User: The target is a response regulatory domain-containing protein from Hyphomicrobium.

Target sequence: MFDGNRATVLVVDDEIFVRMDLVDALAAAGYTTREAGCAAEAIEVLEQQADIAVLFTDIQMPGSMDGLALAHYVREMWPPIAIVISSGNCSPAVDDLPSGAQFLAKPYSREDFSRTLELVESRIATC

Starting minibinder sequence: SYHLSPENRRIANRLEASIRRVSLAMADRVMEQLLEFVEANGGDEPEMIDLYNAVLEVYEEKRAQ

Folding the sequences together gives this model.
Amino acid sequence: MFDGNRATVLVVDDEIFVRMDLVDALAAAGYTTREAGCAAEAIEVLEQQADIAVLFTDIQMPGSMDGLALAHYVREMWPPIAIVISSGNCSPAVDDLPSGAQFLAKPYSREDFSRTLELVESRIATC
Amino acid sequence: SYHLSPENRRIANRLEASIRRVSLAMADRVMEQLLEFVEANGGDEPEMIDLYNAVLEVYEEKRAQ
């Protein structure tokens, strides 16, 4: 068995360099990743890929649906999926986050990133 | 022929794959973000120019289709 064969994470961010850094960090932590540049593409990937266990989305994205709206949609349509919401702007109110979602403010430390992944792992283990 | 460091070759490969996969509108956004990256990292340096041109070649192929 591969120790690097952890859960599959869908990374959603319209900022491609930021997304690449996150994908690299997740791969170094042993996760498999899928990528999307907007909410519509993310939903398409989710509909086609049954192996996705984590949504890791930036909150600010162009289009008709931003990352917070995407997170709420995913919570409703795929309840087992763990959700991480990231933002480089002001934090959303806690009540605005979908149930059980983790918030990670940009820029985040390696410690904050690792702690968030540990919480995500706890949720995945109960599913 | 482009002279890319290992890191810039990795960046180019990722950007080129993204451009091939996405809509033209999203590919336009990739090129905008690449220009911002190049400008932030020494603009006129030969390896930044080579990075931009390598990715631009794939973008132009997409636009032509």

Advisor: All structures and binding effects here are model predictions, so experiments might show something different.

User: Does Phe37Arg make this binder a weaker binder of the target?

Advisor: No, a stronger one, as predicted. Binder position 37, on helix 2, lies against target Phe17 both before and after. Arginine's long chain may preserve that packing while offering solvent a charged tip, though the contacts alone don't explain the gain. The mutation is kept.

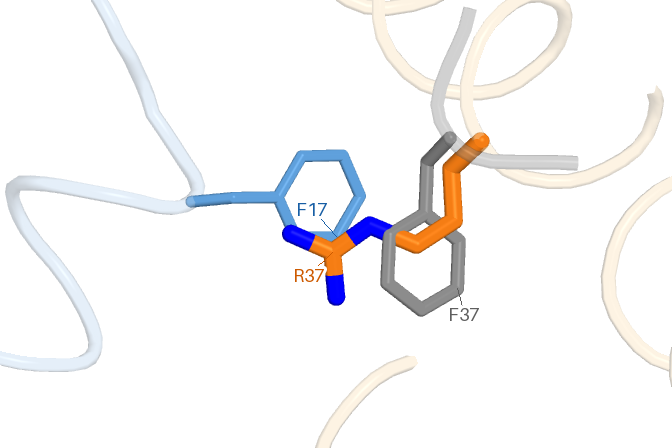
Phe37Arg beside target Phe17, with the old side chain gray, the new one orange and the target's residues blue. Throughout, dashed lines are the polar contacts of just the one model drawn; only those that persist from model to model count as bonds in the text.

User: Classify the effect of Arg14Lys/Gln33Met on affinity: enhancing, neutral or detrimental?

Advisor: Strongly detrimental in the prediction, with no reliable binding pose. Binder Arg14, on helix 1, rested on target Met20 and formed a salt bridge with Asp24. Binder Gln33, on helix 2, hydrogen-bonded to the target backbone at Asp14 and Ile16. Methionine cannot replace those bonds and lysine has less reach than arginine, so either could be responsible.

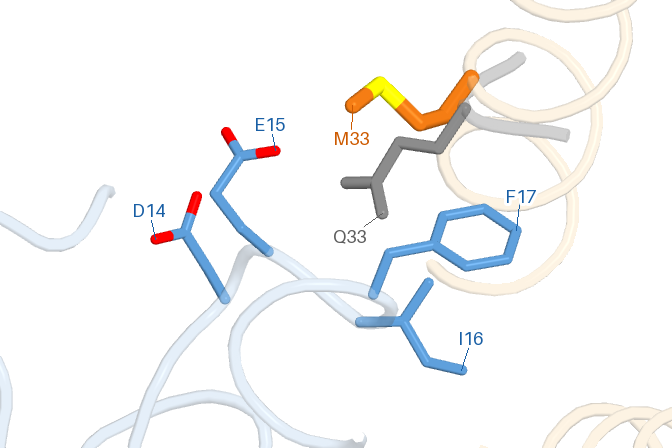
Gln33Met, overlaid on the earlier design's pose, with target Asp14, Glu15, Ile16 and Phe17.

User: Is my colleague right that Met26Tyr/Arg29Ala binds more poorly than the best design so far?

Advisor: Yes, it is predicted to bind far more poorly, and its placement is uncertain. On binder helix 2, Met26 lay against target Gly37, while Arg29 paired with target Asp14 and Glu15. Alanine gives up those salt bridges, and a rigid tyrosine may fit badly where flexible methionine sat.

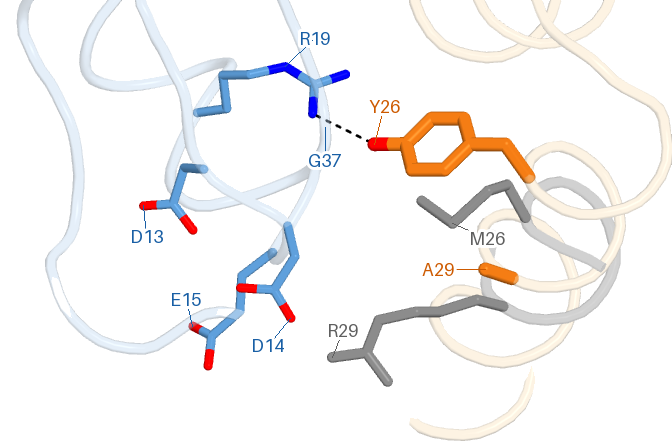
Met26Tyr/Arg29Ala with target Asp13, Asp14, Glu15, Arg19 and Gly37.

User: Does Leu15Asp/Val30Ile weaken binding?

Advisor: Yes, greatly, according to the model, which finds no convincing pose. Binder Leu15, on helix 1, nestled against target Ile16, Phe17 and Met20, and binder Val30, on helix 2, touched Ile16. Burying a charge in this hydrophobic patch is probably costly, although the larger isoleucine could contribute too.

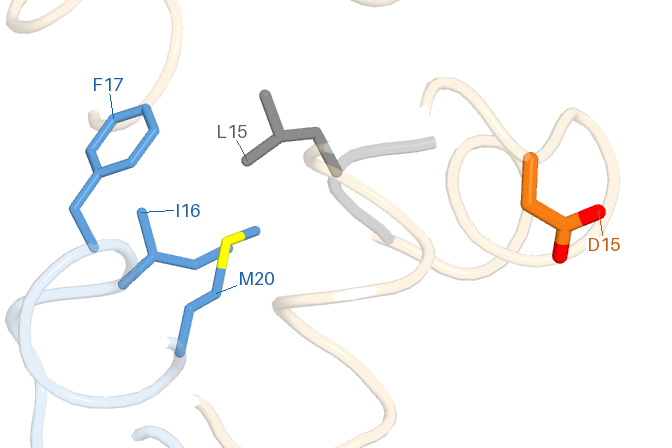
Leu15Asp, superimposed on the earlier design's pose, with target Ile16, Phe17 and Met20.

User: Is Arg21Met/Arg29Glu enhancing, neutral or detrimental?

Advisor: Severely detrimental to predicted binding, leaving no dependable pose. Binder Arg21, on helix 1, formed a salt bridge with target Glu41 despite the like charge of target Arg19 nearby. Methionine cannot make that bridge, and glutamate at binder position 29 would be expected to repel its former partners, target Asp14 and Glu15.

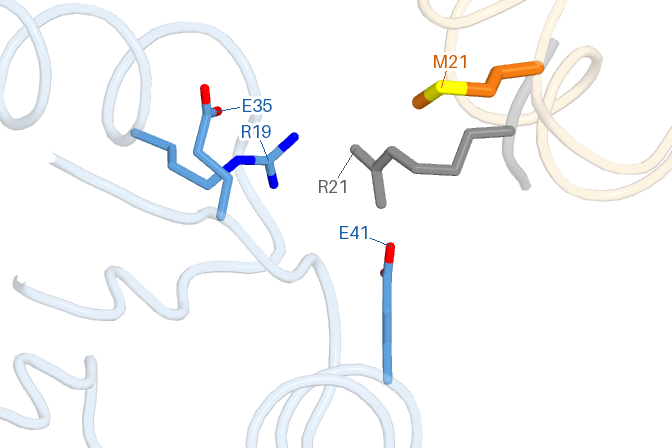
Arg21Met with target Arg19, Glu35 and Glu41.

User: My colleague thinks Leu15Phe/Arg37Met binds less well than the best design so far. Is that true?

Advisor: Yes, the computed binding is much poorer, and the binder has no clear placement. Both binder residues touched target Phe17, with Leu15 also meeting Ile16 and Met20. The replacements are hydrophobic, so shape may be the problem: a phenyl ring could crowd the space leucine filled. Losing Arg37 may also matter.

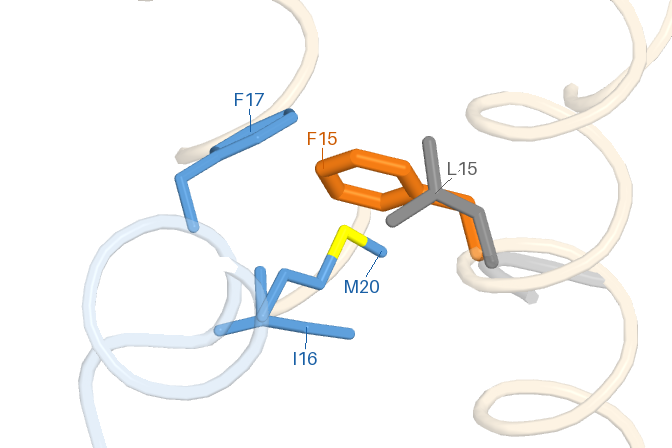
Leu15Phe, laid onto the earlier design's pose, with target Ile16, Phe17 and Met20.

User: Does Ser18Glu make the binder weaker?

Advisor: No, it is predicted to bind more strongly. Binder Ser18, on helix 1, only grazed target Ile16 and Arg19. The longer glutamate packs against Ile16 and forms a salt bridge with Arg19. That seems to outweigh its closeness to negatively charged target Glu35 and the loss of two contacts, binder Arg10 with target Asp24 and binder Val30 with target Ile16. Glu18 joins Arg37 in the best design so far.

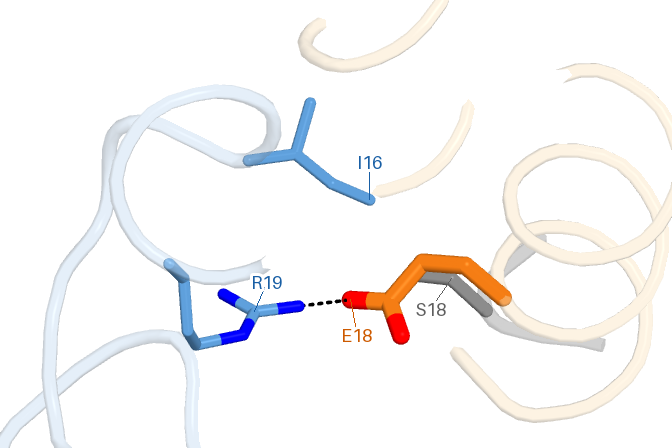
Ser18Glu with target Ile16 and Arg19.

User: How would you classify Arg10Glu/Met26Arg?

Advisor: Enhancing, by prediction. Binder position 10, on helix 1, has no lasting target contact with either side chain. Binder Met26 was only brushing target Gly37, whereas Arg26 packs against it and forms a salt bridge with Glu41, albeit near the positive Arg19. That bridge is the likelier source of the gain, but the two mutations are not separated. Both are carried forward.

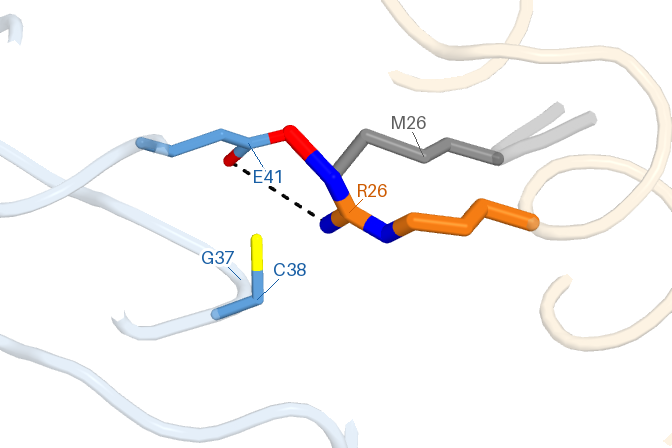
Met26Arg with target Gly37, Cys38 and Glu41.

User: Is it true, as my colleague thinks, that Arg26Glu/Arg37Phe binds more poorly than the best design so far?

Advisor: Yes, the prediction agrees with your colleague. Binder Glu26 sets a negative charge beside target Glu41, where arginine made a salt bridge. Binder Phe37 still meets target Phe17, which gains a contact with binder Ile11 and loses one with binder Leu34. Charge repulsion is plausible, but this candidate also undoes the favorable Phe37Arg.

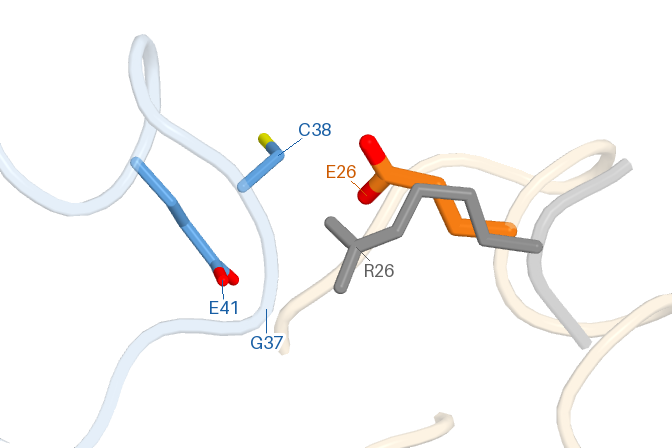
Arg26Glu with target Gly37, Cys38 and Glu41.

User: Does Ile11Leu/Arg21Phe weaken binding?

Advisor: Yes, modelled binding is weaker. On binder helix 1, Leu11 packs against target Phe17 and Met20, which isoleucine scarcely reached. Binder Phe21, however, loses the salt bridge to target Glu41 and finds no stable partner. The added packing apparently fails to make up for that.

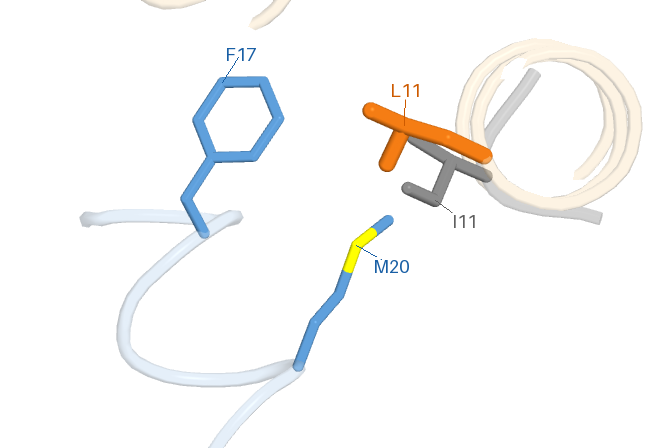
Ile11Leu with target Phe17 and Met20.

User: Which class does Val22Arg/Leu34Ser fall into?

Advisor: Highly detrimental in the model, with no trustworthy pose. Binder Val22, in the loop between helices 1 and 2, lightly touched target Glu41, and binder Leu34, on helix 2, rested on target Phe17. Small, polar serine probably leaves that ring less covered. Arginine might suit Glu41 by charge, but it could also disturb the loop.

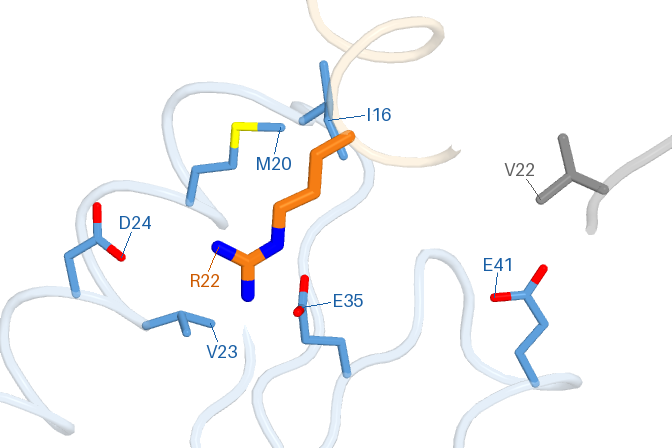
Val22Arg, placed on the earlier design's pose, with target Ile16, Met20, Val23, Asp24, Glu35 and Glu41.

User: My colleague expects Ile11Leu/Arg14Ile to bind more poorly than the best design so far. Do you agree?

Advisor: Yes, far more poorly, going by the prediction. Binder Leu11 again packs against target Phe17 and Met20. Binder Ile14 keeps the contact with target Met20 but cannot form arginine's salt bridge with Asp24. The other candidate carrying Ile11Leu suffers less, which points toward the loss of Arg14.

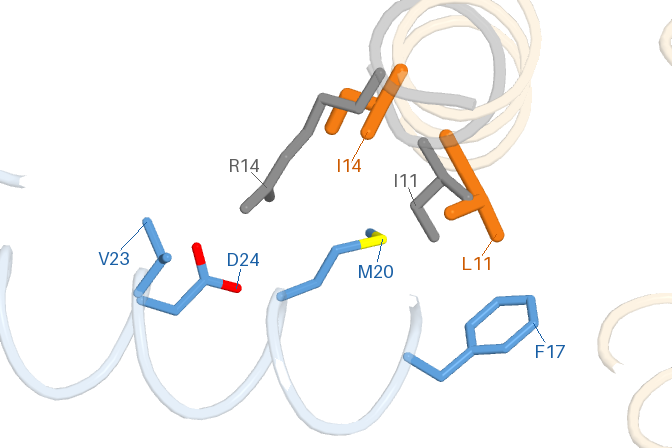
Arg14Ile/Ile11Leu with target Phe17, Met20, Val23 and Asp24.

User: Is the binder weaker with Arg14Asn/Arg26Tyr?

Advisor: Yes, it is computed to be much weaker. Binder Asn14 still touches target Met20, and binder Tyr26 makes no consistent contact, so their salt bridges to target Asp24 and Glu41 both disappear. Binder Glu10 also ends up near target Asp24, possibly adding repulsion.

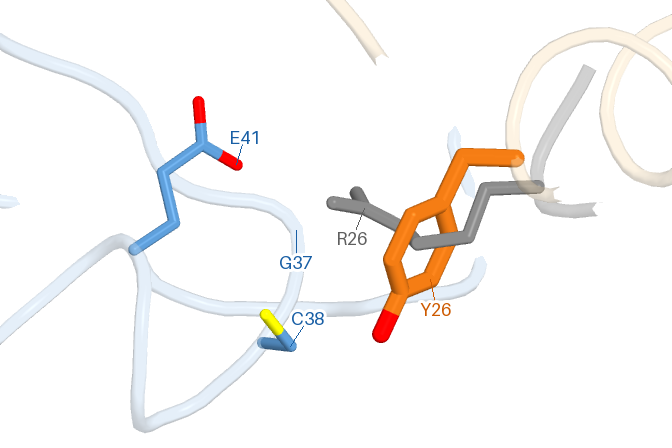
Arg26Tyr with target Gly37, Cys38 and Glu41.

User: Is Ile11Gln/Arg14Asn enhancing, neutral or detrimental?

Advisor: The predicted effect is sharply detrimental. Binder Gln11 lies against target Met20 but lacks isoleucine's faint contact with Phe17. Binder Asn14 also touches Met20, yet is short and uncharged, and the bridge to target Asp24 is gone. Arg26 is intact here, so a large drop does not require losing both arginines.

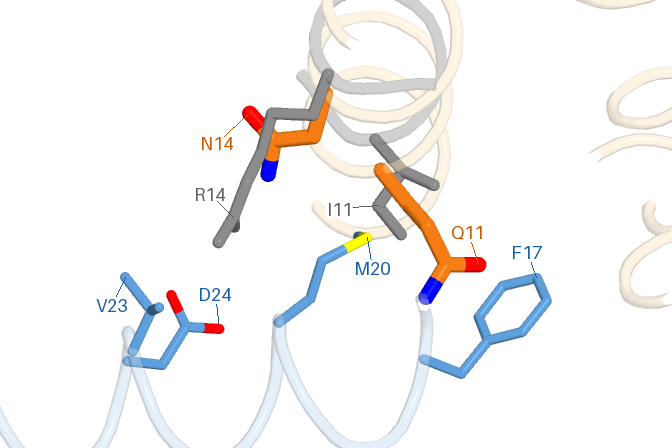
Arg14Asn/Ile11Gln with target Phe17, Met20, Val23 and Asp24.

User: Is my colleague correct that Leu34Ile binds more poorly than the best design so far?

Advisor: No, predicted binding is comparable. Isoleucine at binder position 34 packs against target Phe17 just as leucine does, suggesting that either branched hydrophobic side chain can serve. With no clear gain, Leu34 stays.

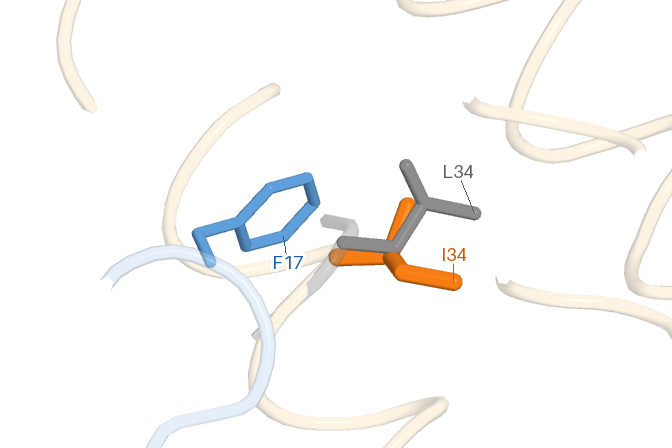
Leu34Ile with target Phe17.

User: Does Arg21Tyr/Arg37Val make the binder weaker?

Advisor: Yes, weaker in the prediction. Binder Tyr21, like phenylalanine before it, gives up the salt bridge to target Glu41 without settling on another partner. Binder Val37 retains contact with target Phe17. The lost bridge is a reasonable suspect, though the shorter side chain at 37 may share responsibility.

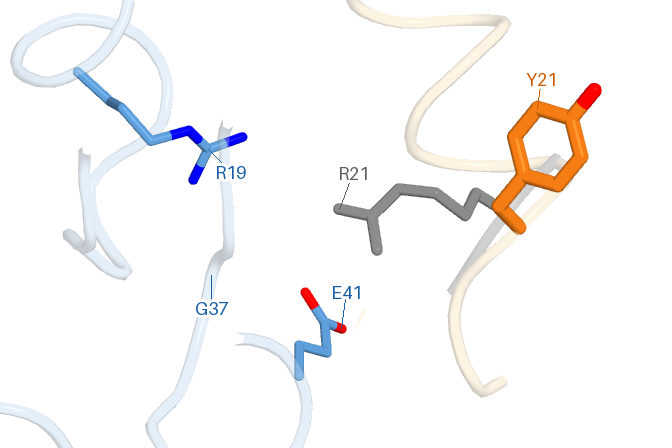
Arg21Tyr with target Arg19, Gly37 and Glu41.

User: How does Arg14Met/Gln33Glu classify?

Advisor: Heavily detrimental, as modelled. Binder Met14 packs on target Ile16 and Met20 but has no bridge to Asp24. Binder Glu33 keeps glutamine's packing on target Glu15, Ile16 and Phe17, while its backbone hydrogen bonds shift from target Asp14 and Ile16 to Ile16 and Phe17. Binder Arg26 gains a hydrogen bond to the backbone of target Gly37. These contacts seem not to offset the missing bridge, and a negative charge beside the target's acidic loop may hurt too.

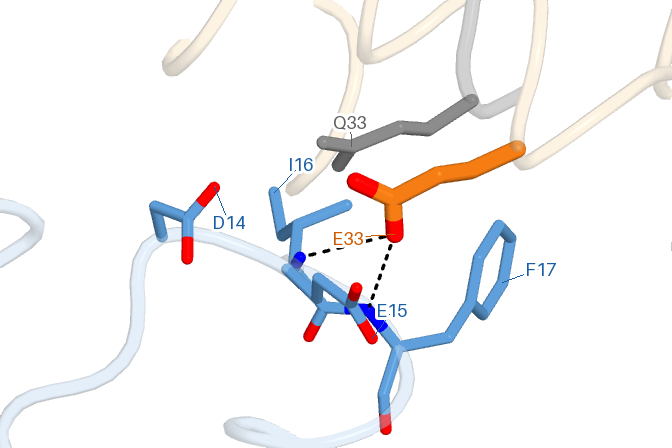
Gln33Glu with target Asp14, Glu15, Ile16 and Phe17.

User: My colleague suspects Glu18Thr binds more poorly than the best design so far. Does it?

Advisor: Yes, it is expected to bind more poorly. Binder Thr18 preserves the packing against target Ile16 but loses the salt bridge to Arg19. Since this is a lone mutation, and serine also fares worse than glutamate, the charge pair very likely matters.

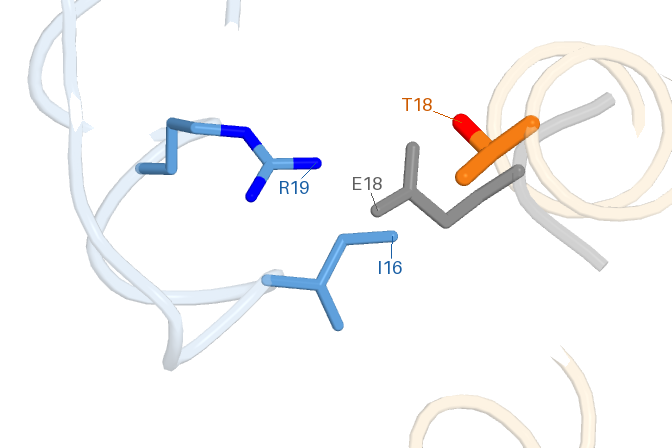
Glu18Thr with target Ile16 and Arg19.

User: Which design is best overall?

Advisor: The one carrying Arg10Glu/Ser18Glu/Met26Arg/Phe37Arg. It is predicted to bind far better than the starting design, with a confidently modelled interface.

Its sequence is: SYHLSPENREIANRLEAEIRRVSLARADRVMEQLLERVEANGGDEPEMIDLYNAVLEVYEEKRAQ

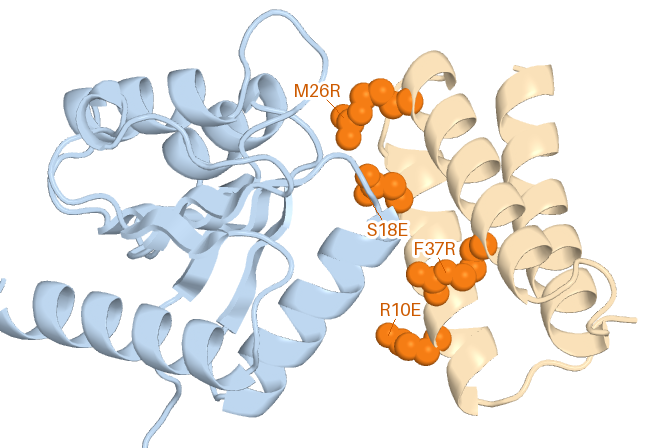
The final complex, with the target pale blue, the binder pale orange and the side chains that differ from the start as orange spheres.

User: What does this target want from a binder?

Advisor: The predictions favor covering the hydrophobic patch of target Ile16, Phe17 and Met20, with matching charges around it. Binder Leu15 sits on the patch, position 34 takes leucine or isoleucine, and arginine does better than phenylalanine at 37. Binder Gln33 adds packing and hydrogen bonds to the target backbone at Asp14 and Ile16.

Among the charges, they favor glutamate at binder position 18 for target Arg19, arginine at 14 for target Asp24, and arginines at 21 and 26 for target Glu41. Every candidate replacing Arg14 does far worse, even with lysine, although each carries a second mutation. Only positions 18, 34 and 37 are tested singly, so the other preferences are less certain.

The predictions discourage trading these salt bridges for hydrophobic packing, placing acidic side chains at binder positions 26, 29 or 33 near the target's acids, putting aspartate or a bulky ring at 15, and shrinking 34 to a small polar residue.